# Mutating an antibody Fv against a bacterial SCP2 protein

The target was a bacterial SCP2 sterol-binding domain-containing protein.

Target sequence: MNSARLNTIDEVIASMPQRFQPEASRKLQADFQWQISGPGGRNFCLRVNDGSLQVVDGLVPEPSVTFSTDDVTYLRLVNGDIKGMTAILTRKLTMRGSIYLASKMDVIFK

Starting heavy (HC) and light (LC) chains, each numbered sequentially: VH: QVQLQESGPGLVKPSQTLSLTCSFSGFSLSTSHTAVGWIRQPSGKGLEWLAHIFWGDVKVYNPSLKSRLTISKDTSKNQVSLKITSVTAADTAVYFCAHYDFADMEDEYWGQGTLVTVSS VL: DIQMTQSTSSLSASVGDRVTITCRASQSISKYLNWYQQKPGKAVKLLIYYADRLGSGVPSRFSGSGSGTDYTLTISSLQQEDFATYFCQQILRFPFTFGQGTKLEIK

Predicted starting complex, target first:
Amino acid sequence: MNSARLNTIDEVIASMPQRFQPEASRKLQADFQWQISGPGGRNFCLRVNDGSLQVVDGLVPEPSVTFSTDDVTYLRLVNGDIKGMTAILTRKLTMRGSIYLASKMDVIFK
Amino acid sequence: QVQLQESGPGLVKPSQTLSLTCSFSGFSLSTSHTAVGWIRQPSGKGLEWLAHIFWGDVKVYNPSLKSRLTISKDTSKNQVSLKITSVTAADTAVYFCAHYDFADMEDEYWGQGTLVTVSS
Amino acid sequence: DIQMTQSTSSLSASVGDRVTITCRASQSISKYLNWYQQKPGKAVKLLIYYADRLGSGVPSRFSGSGSGTDYTLTISSLQQEDFATYFCQQILRFPFTFGQGTKLEIK
């Protein structure tokens, strides 16, 4: 059972290979850009290509979808304290790009 | 074998609340990436998106109608409801519900539609 | 909001003709566009999703193309059963908006 809570963005990024679900990313090529503000924040991109994941530090030129939030909200999202669509509706998480791609984050990363 | 069926009152008087029900089978709204939406088509006119309800009871409304719309679900009955308050003749239309799978864009299925007429 | 424009409201053609129907978005929608077929007395049918992907059970004479703001539905050889109204819809972001529709009439 994965019961450990993640307390920093660096811990979250380090956990991404284990959270990644390759079968859920079949036929998908997308760059999921994260822009996380606040003292513990950073920018990174989850580059998904048909069953493979590359974590890219910083900003990529033309991401498929961009998520923007603060470090506190991001940790709450990853730890399951708040659902992603709830964060979007309450404006704690903003997105630019397709809602279809945004919804895939919950399937691709567990 | 996703199926959706709209039901509604047929005739509603102006200023009343229009209530519509979408009954469905072959999917569950508790499944991640699943949504049900409502679309309408006034006679001789184009299609207008009204609202979506997503898994986890997240709701999105057409901003031009938001103050008059309420979407809700009853997961035990596999139903989604739409209410439109303070109706006028402009709300006369065929109303459709549709199933969306946001993880698989090919999986989109519409009901047959139900006509609602707003008249005195 | 993203506006979708189908500049042709009706179009006449003969069986066997190649028909194109166009749709323009007020801003780039990155291929997040669907095409629908609507026939009197029948359910609306998804024909094309993501600009150029064929829907389930849709005959191969239908195809979609485009990128950015300009999109096209093509019927390579028109059949009698293709008499219908065709709508485009952007599905990039809410509110999901439709074009006004193009009614295809067979001569």
């Amino acid at each position: 059972m994965n019961s450990a809570r993640l307390n920093t963005i660096d811990e979250v990024i380090a956990s991404m290979p284990q959270r990644f679900q390759p079968e859920a990313s079949r036929k998908l090529q997308a760059d999921f850009q994260w822009q996380i503000s606040g003292p513990g924040g950073r920018n990174f991109c989850l580059r998904v290509n048909d069953g493979s994941l590359q974590v890219v530090d910083g900003l990529v030129p033309e991401p498929s979808v961009t998520f923007s939030t603060d470090d506190v909200t991001y940790l709450r999202l990853v730890n399951g304290d708040i659902k992603g669509m709830t964060a979007i509706l309450t404006r704690k998480l903003t997105m630019r790009g397709s809602i279809y791609l945004a919804s895939k984050m919950d399937v691709i990363f567990k | 074998q996703v199926q959706l069926q709209e039901s509604g009152p047929g005739l509603v008087k102006p200023s009343q609340t229009l209530s519509l029900t979408c009954s469905f089978s072959g999917f569950s709204l508790s499944t991640s990436h699943t949504a049900v939406g409502w679309i309408r088509q006034p006679s001789g006119k184009g299609l207008e998106w009204l609202a979506h309800i997503f898994w986890g009871d997240v709701k999105v409304y057409n901003p031009s109608l938001k103050s008059r719309l309420t979407i809700s679900k009853d997961t035990s009955k596999n139903q989604v409801s739409l209410k439109i308050t303070s109706v006028t003749a402009a709300d006369t239309a065929v109303y459709f519900c549709a199933h969306y799978d946001f993880a698989d864009m090919e999986d989109e299925y519409w009901g047959q539609g139900t006509l609602v007429t707003v008249s005195s | 909001d993203i506006q979708m424009t189908q500049s042709t409201s009706s179009l006449s053609a003969s069986v066997g003709d190649r028909v194109t129907i166009t749709c323009r978005a007020s801003q780039s929608i990155s291929k997040y566009l669907n095409w629908y077929q609507q026939k009197p007395g029948k359910a609306v049918k998804l024909l094309i999703y993501y600009a150029d992907r064929l829907g389930s059970g849709v005959p191969s004479r239908f195809s979609g193309s485009g990128s950015g703001t300009d999109y096209t539905l093509t019927i390579s050889s028109l059949q009698q059963e293709d008499f219908a109204t065709y709508f485009c819809q952007q599905i990039l972001r809410f509110p999901f908006t439709f074009g006004q529709g193009t009614k295809l009439e067979i001569k």

All structures and binding outcomes here were predicted by computation, and none came from an assay.

## The CDR3 loops and their neighbours

Round 1 combined HC D101Y with LC F96D, and in the prediction the variant looked like a worse binder than the parent sequence. LC F96, in CDR-L3, had rested against target I99, while HC D101, in CDR-H3, had only grazed target Y100. The variant could not be placed reliably. A charge beside an isoleucine was a plausible cost, but the two mutations were not separated, and neither was kept.

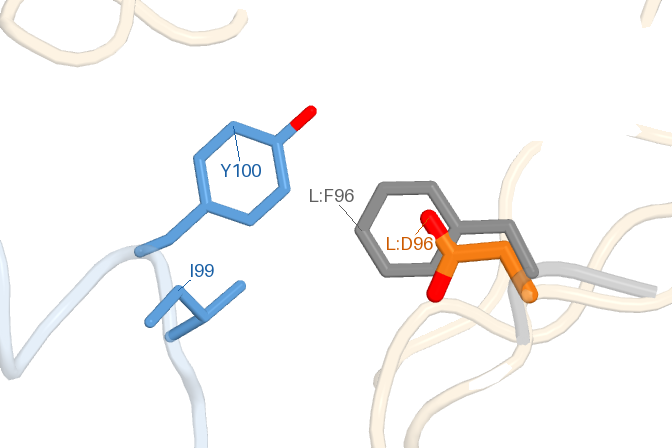
LC F96D is overlaid on the parent pose near target I99 and Y100, with the old side chain gray, the new one orange and target residues blue. These views use one predicted model apiece and draw its polar contacts as dashes; the text follows the consensus of the predictions, so the two can differ.

Round 2 paired HC V60A with HC F102Y, which produced weaker predicted binding. HC V60, in CDR-H2, had brushed target L89. HC F102, in CDR-H3, had packed against target I99 and Y100 and made a backbone hydrogen bond to target S103. No dependable pose emerged. The added hydroxyl may have suited that nonpolar patch poorly, though the shorter alanine could also have mattered. Both were dropped.

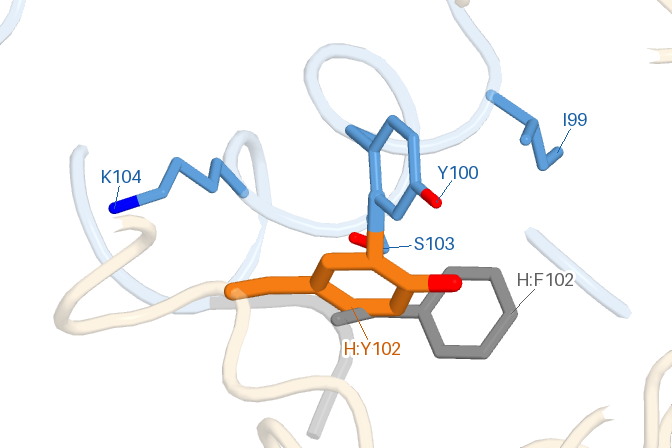
HC F102Y is shown with target I99, Y100, S103 and K104.

In round 3, with HC M105P, predicted binding went down. This CDR-H3 methionine had lain against target Y100, and the variant had no clear placement. Proline lacks methionine's reach and restricts the backbone, so it may have removed the contact or bent the loop. Methionine stayed.

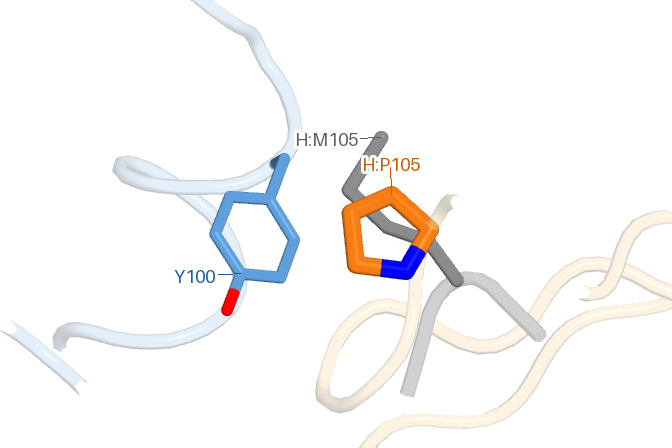
HC M105P is shown with target Y100.

In round 4, the HC A103L variant gained predicted affinity. The CDR-H3 alanine had offered only a backbone hydrogen bond to target K104. Leucine preserved that bond and added packing against S103, K104 and V107 on a target helix, probably covering surface that a methyl group could not reach. HC H33, in CDR-H1, also gained packing and a hydrogen bond with target D106. This variant became the parent sequence.

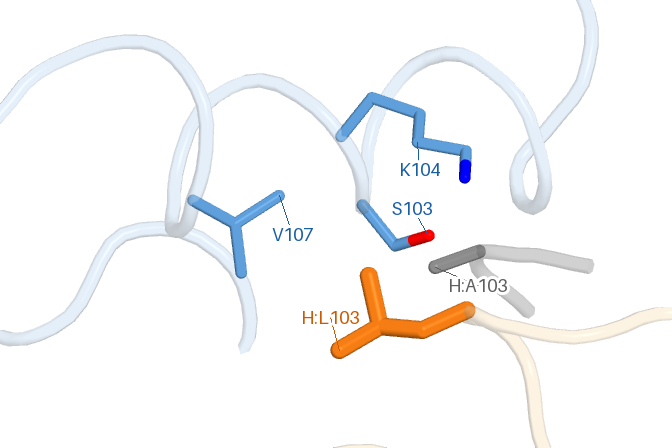
HC A103L is shown with target S103, K104 and V107.

## CDR-L1 and target S98

Round 5 tried LC Y32H, which was predicted to leave the binder holding the target far less tightly. The tyrosine had leaned on S98 in a target loop, and the histidine variant yielded no trustworthy pose. A smaller, more polar ring may have covered the loop less well, although that contact hardly explained so large a loss. Tyrosine was retained.

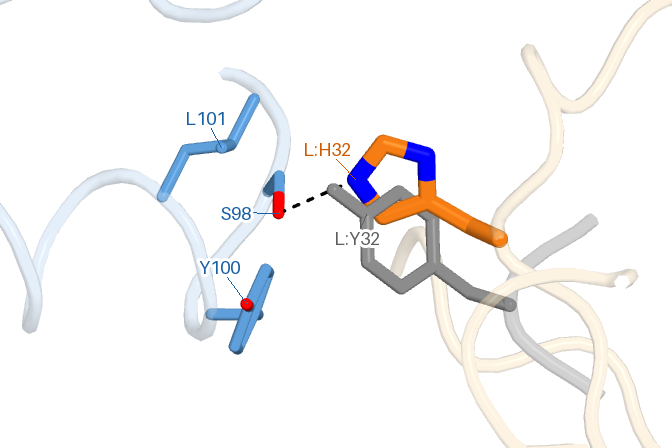
LC Y32H is shown with target S98, Y100 and L101.

## The heavy-chain loops

Round 6 introduced HC G56E and HC F102L, and the modelled variant looked like a better binder than the parent sequence. The CDR-H2 glycine had made no lasting contact, whereas glutamate formed a salt bridge with K83 in a target loop. HC L102 packed against target I99 and Y100 as phenylalanine had, suggesting that an aromatic ring was unnecessary there. Either the charge pair or a better leucine fit could have helped. Both mutations entered the parent sequence.

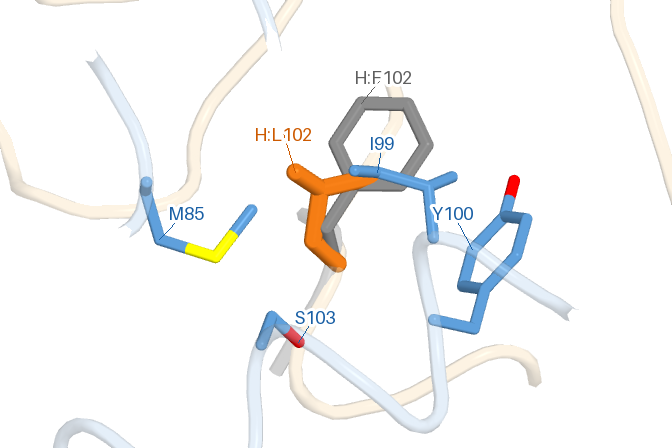
HC F102L is shown with target M85, I99, Y100 and S103.

Round 7 joined HC V58L to HC L102Y, producing much weaker computed binding. In CDR-H2, HC L58 kept valine's contact with target L89 and also reached target M85, while HC Y102 still met target I99 and Y100. However, HC H33 lost its hydrogen bond to target D106. The larger side chains may have shifted the fit, so touching more residues was no guarantee of improvement. Neither was kept.

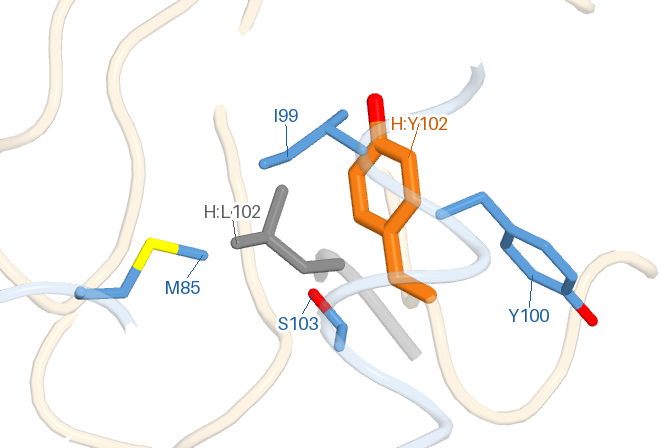
HC L102Y is shown with target M85, I99, Y100 and S103.

With HC H33G and HC M105P in round 8, predicted binding fell sharply, and no reliable pose remained. Glycine removed the ring that had touched and hydrogen-bonded to target D106, and proline replaced the methionine lying on target Y100. Since proline had already hurt on its own, the cost of losing histidine could not be read from this pair. Both were discarded.

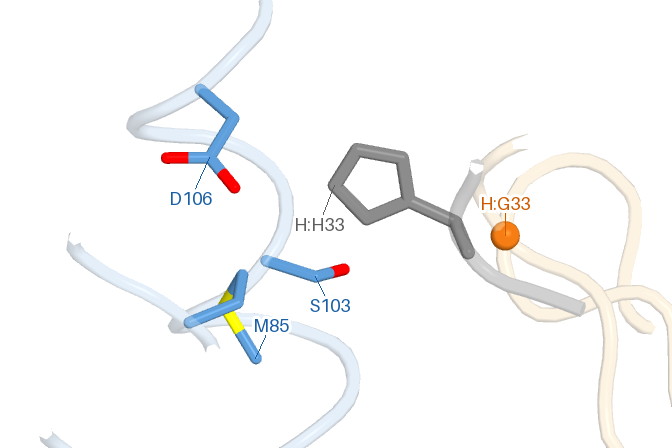
HC H33G is overlaid on the parent pose near target M85, S103 and D106.

In round 9, the variant carrying HC V60T and HC M105P lost much of its predicted affinity. HC V60 had no persistent target contact in the parent sequence, whereas HC M105 lay against target Y100. The variant's placement was uncertain. Disturbing the methionine contact was again a possible cause, but threonine could not be assumed harmless. The parent sequence stood.

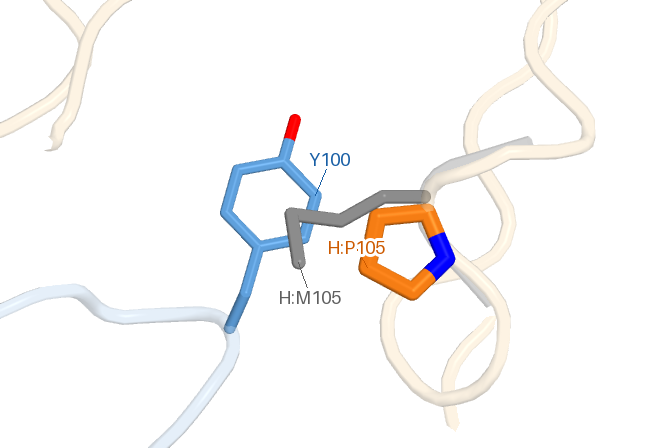
HC M105P is shown beside target Y100.

Round 10 tested HC V60T alone, which was expected to leave the binder gripping the target far less tightly. The valine had lacked a steady target partner and the variant had no convincing pose, so contacts did not explain the result. Threonine is close to valine in shape but swaps a methyl for a hydroxyl, which perhaps unsettled the packing that supported CDR-H2. Valine stayed.

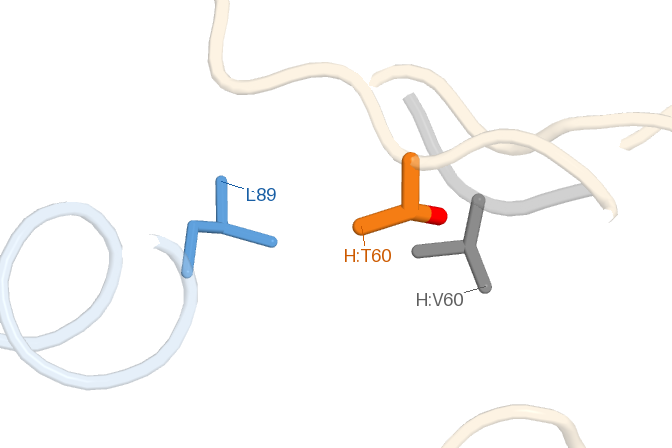
HC V60T is shown with target L89.

Round 11 isolated HC L102Y, and the computed variant looked like a far worse binder than the parent sequence. Tyrosine touched target I99 and Y100 just as leucine had, so the contact partners gave no explanation. Because phenylalanine had been accommodated earlier, the cost may have come from burying a hydroxyl, perhaps along with crowding. This mutation could have accounted for the loss in round 7, leaving the effect of HC V58L unresolved. Leucine was retained.

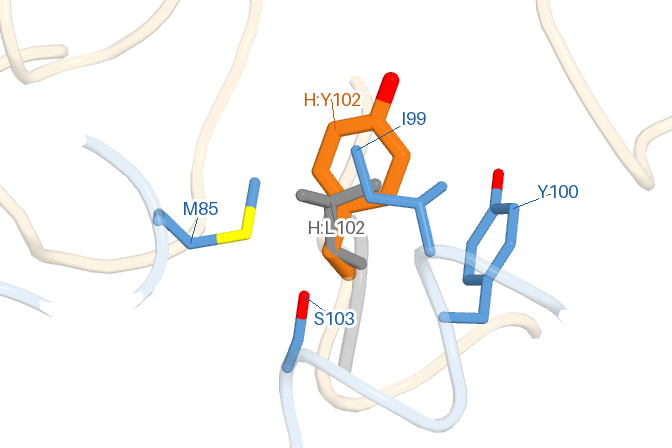
HC L102Y is shown among target M85, I99, Y100 and S103.

Round 12 combined HC F54L and HC V58A, and the result was much weaker predicted binding. Both original CDR-H2 residues had pressed against L89 on a target helix. The variant could not be positioned with confidence. Shrinking both side chains probably left that leucine poorly covered, though their shares of the loss were unknown. Neither mutation was carried forward.

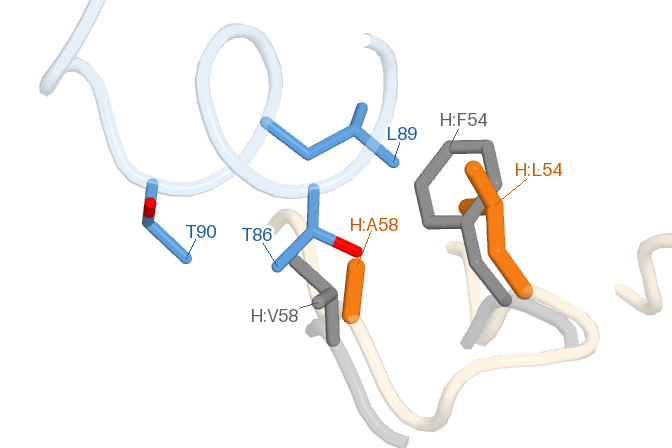
HC V58A and HC F54L are overlaid on the parent pose near target T86, L89 and T90.

When round 13 paired HC F54L with HC M105P, modelled binding dropped steeply. The mutations altered side chains that had met target L89 and Y100, respectively, and no dependable pose was found. Two hydrophobic contacts may have been weakened at once, but HC F54L was again not tested alone. The parent sequence was unchanged.

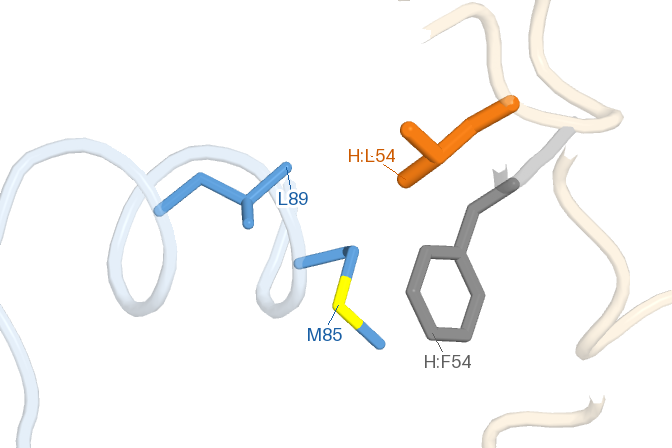
HC F54L is shown with target M85 and L89.

## CDR-L3 alongside CDR-H3

In round 14, the variant with HC E108V and LC I91V gained predicted affinity. HC position 108, in CDR-H3, made no consistent target contact before or after, and the smaller LC V91, in CDR-L3, still packed against target Y100. Elsewhere, HC H33 gained contact with target M85, HC V58 reached target T86, and LC Y32 formed a hydrogen bond to target S98, while HC L102 lost touch with target I99. These scattered changes suggested that the interface had resettled, though neither mutation could be credited alone. Both joined the parent sequence.

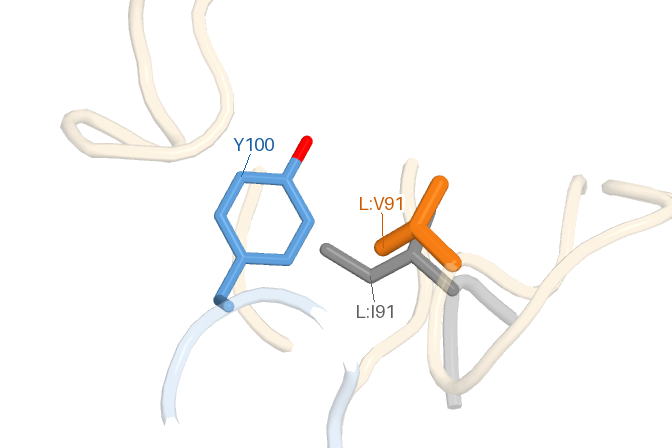
LC I91V is shown with target Y100.

Round 15 tried HC L103F with LC F96M, a pair predicted to leave the binder attached far less tightly. HC L103 had fitted against target S103, K104 and V107, and LC F96 against target I99. The variant gave no reliable pose. Phenylalanine may have been too bulky for the helix surface, or flexible methionine a poor substitute for a flat ring. Both were rejected.

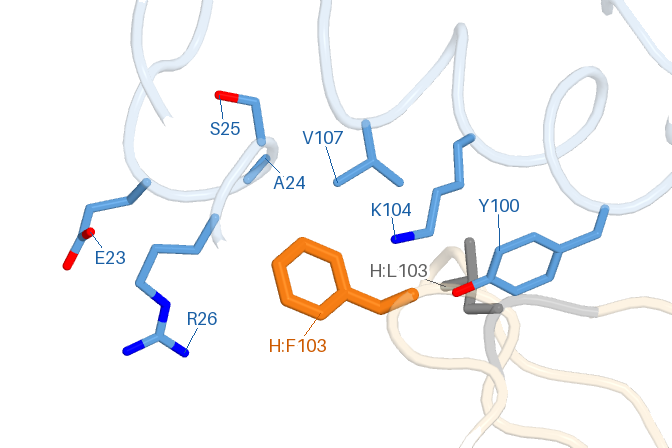
HC L103F is shown with target E23, A24, S25, R26, Y100, K104 and V107.

## The whole interface

The best design came from round 14 and carried HC G56E, F102L, A103L and E108V with LC I91V. It was predicted to bind far better than the start, and its interface was modelled with confidence.

Final sequences: VH: QVQLQESGPGLVKPSQTLSLTCSFSGFSLSTSHTAVGWIRQPSGKGLEWLAHIFWEDVKVYNPSLKSRLTISKDTSKNQVSLKITSVTAADTAVYFCAHYDLLDMEDVYWGQGTLVTVSS VL: DIQMTQSTSSLSASVGDRVTITCRASQSISKYLNWYQQKPGKAVKLLIYYADRLGSGVPSRFSGSGSGTDYTLTISSLQQEDFATYFCQQVLRFPFTFGQGTKLEIK

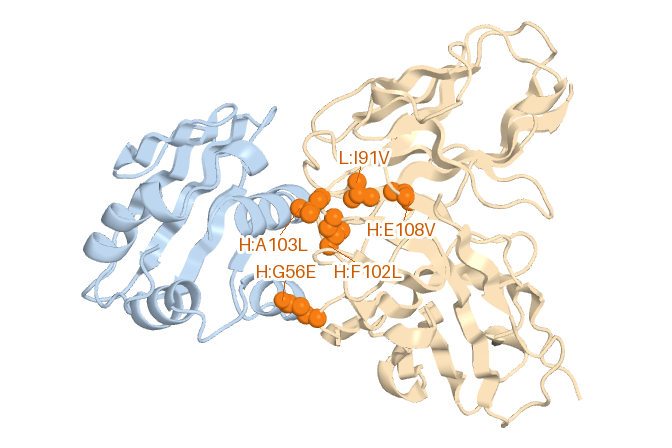
The whole final complex is shown with the target pale blue, the binder pale orange and side chains that differ from the start as orange spheres.

The predictions favored hydrophobic cover over three parts of the target. Target Y100 was met by HC L102, HC M105, LC Y32 and LC V91, and its neighbour I99 by LC F94 and F96. The target helix bearing M85, T86 and L89 took the aromatic HC F54 and W55 and the aliphatic HC V58. Target S103, K104 and V107 suited leucine at HC 103, the only gain traced to a single mutation.

The favored design also supplied polar partners. HC H33 hydrogen-bonded to target D106, LC Y32 to target S98, and the LC L92 backbone to that of target I99. Acidic residues faced the target's basic loop residues: HC E56 ended up against K83 while hydrogen-bonding to target T86, and framework LC D1 formed a salt bridge with R91.

The predictions argued directly against proline at HC 105, tyrosine at HC 102, histidine at LC 32 and threonine at HC 60, even though that last position lacked a steady target contact. On the weaker evidence of paired mutations, they also favored keeping HC H33, HC F54, HC V58 and LC F96, and avoiding phenylalanine at HC 103.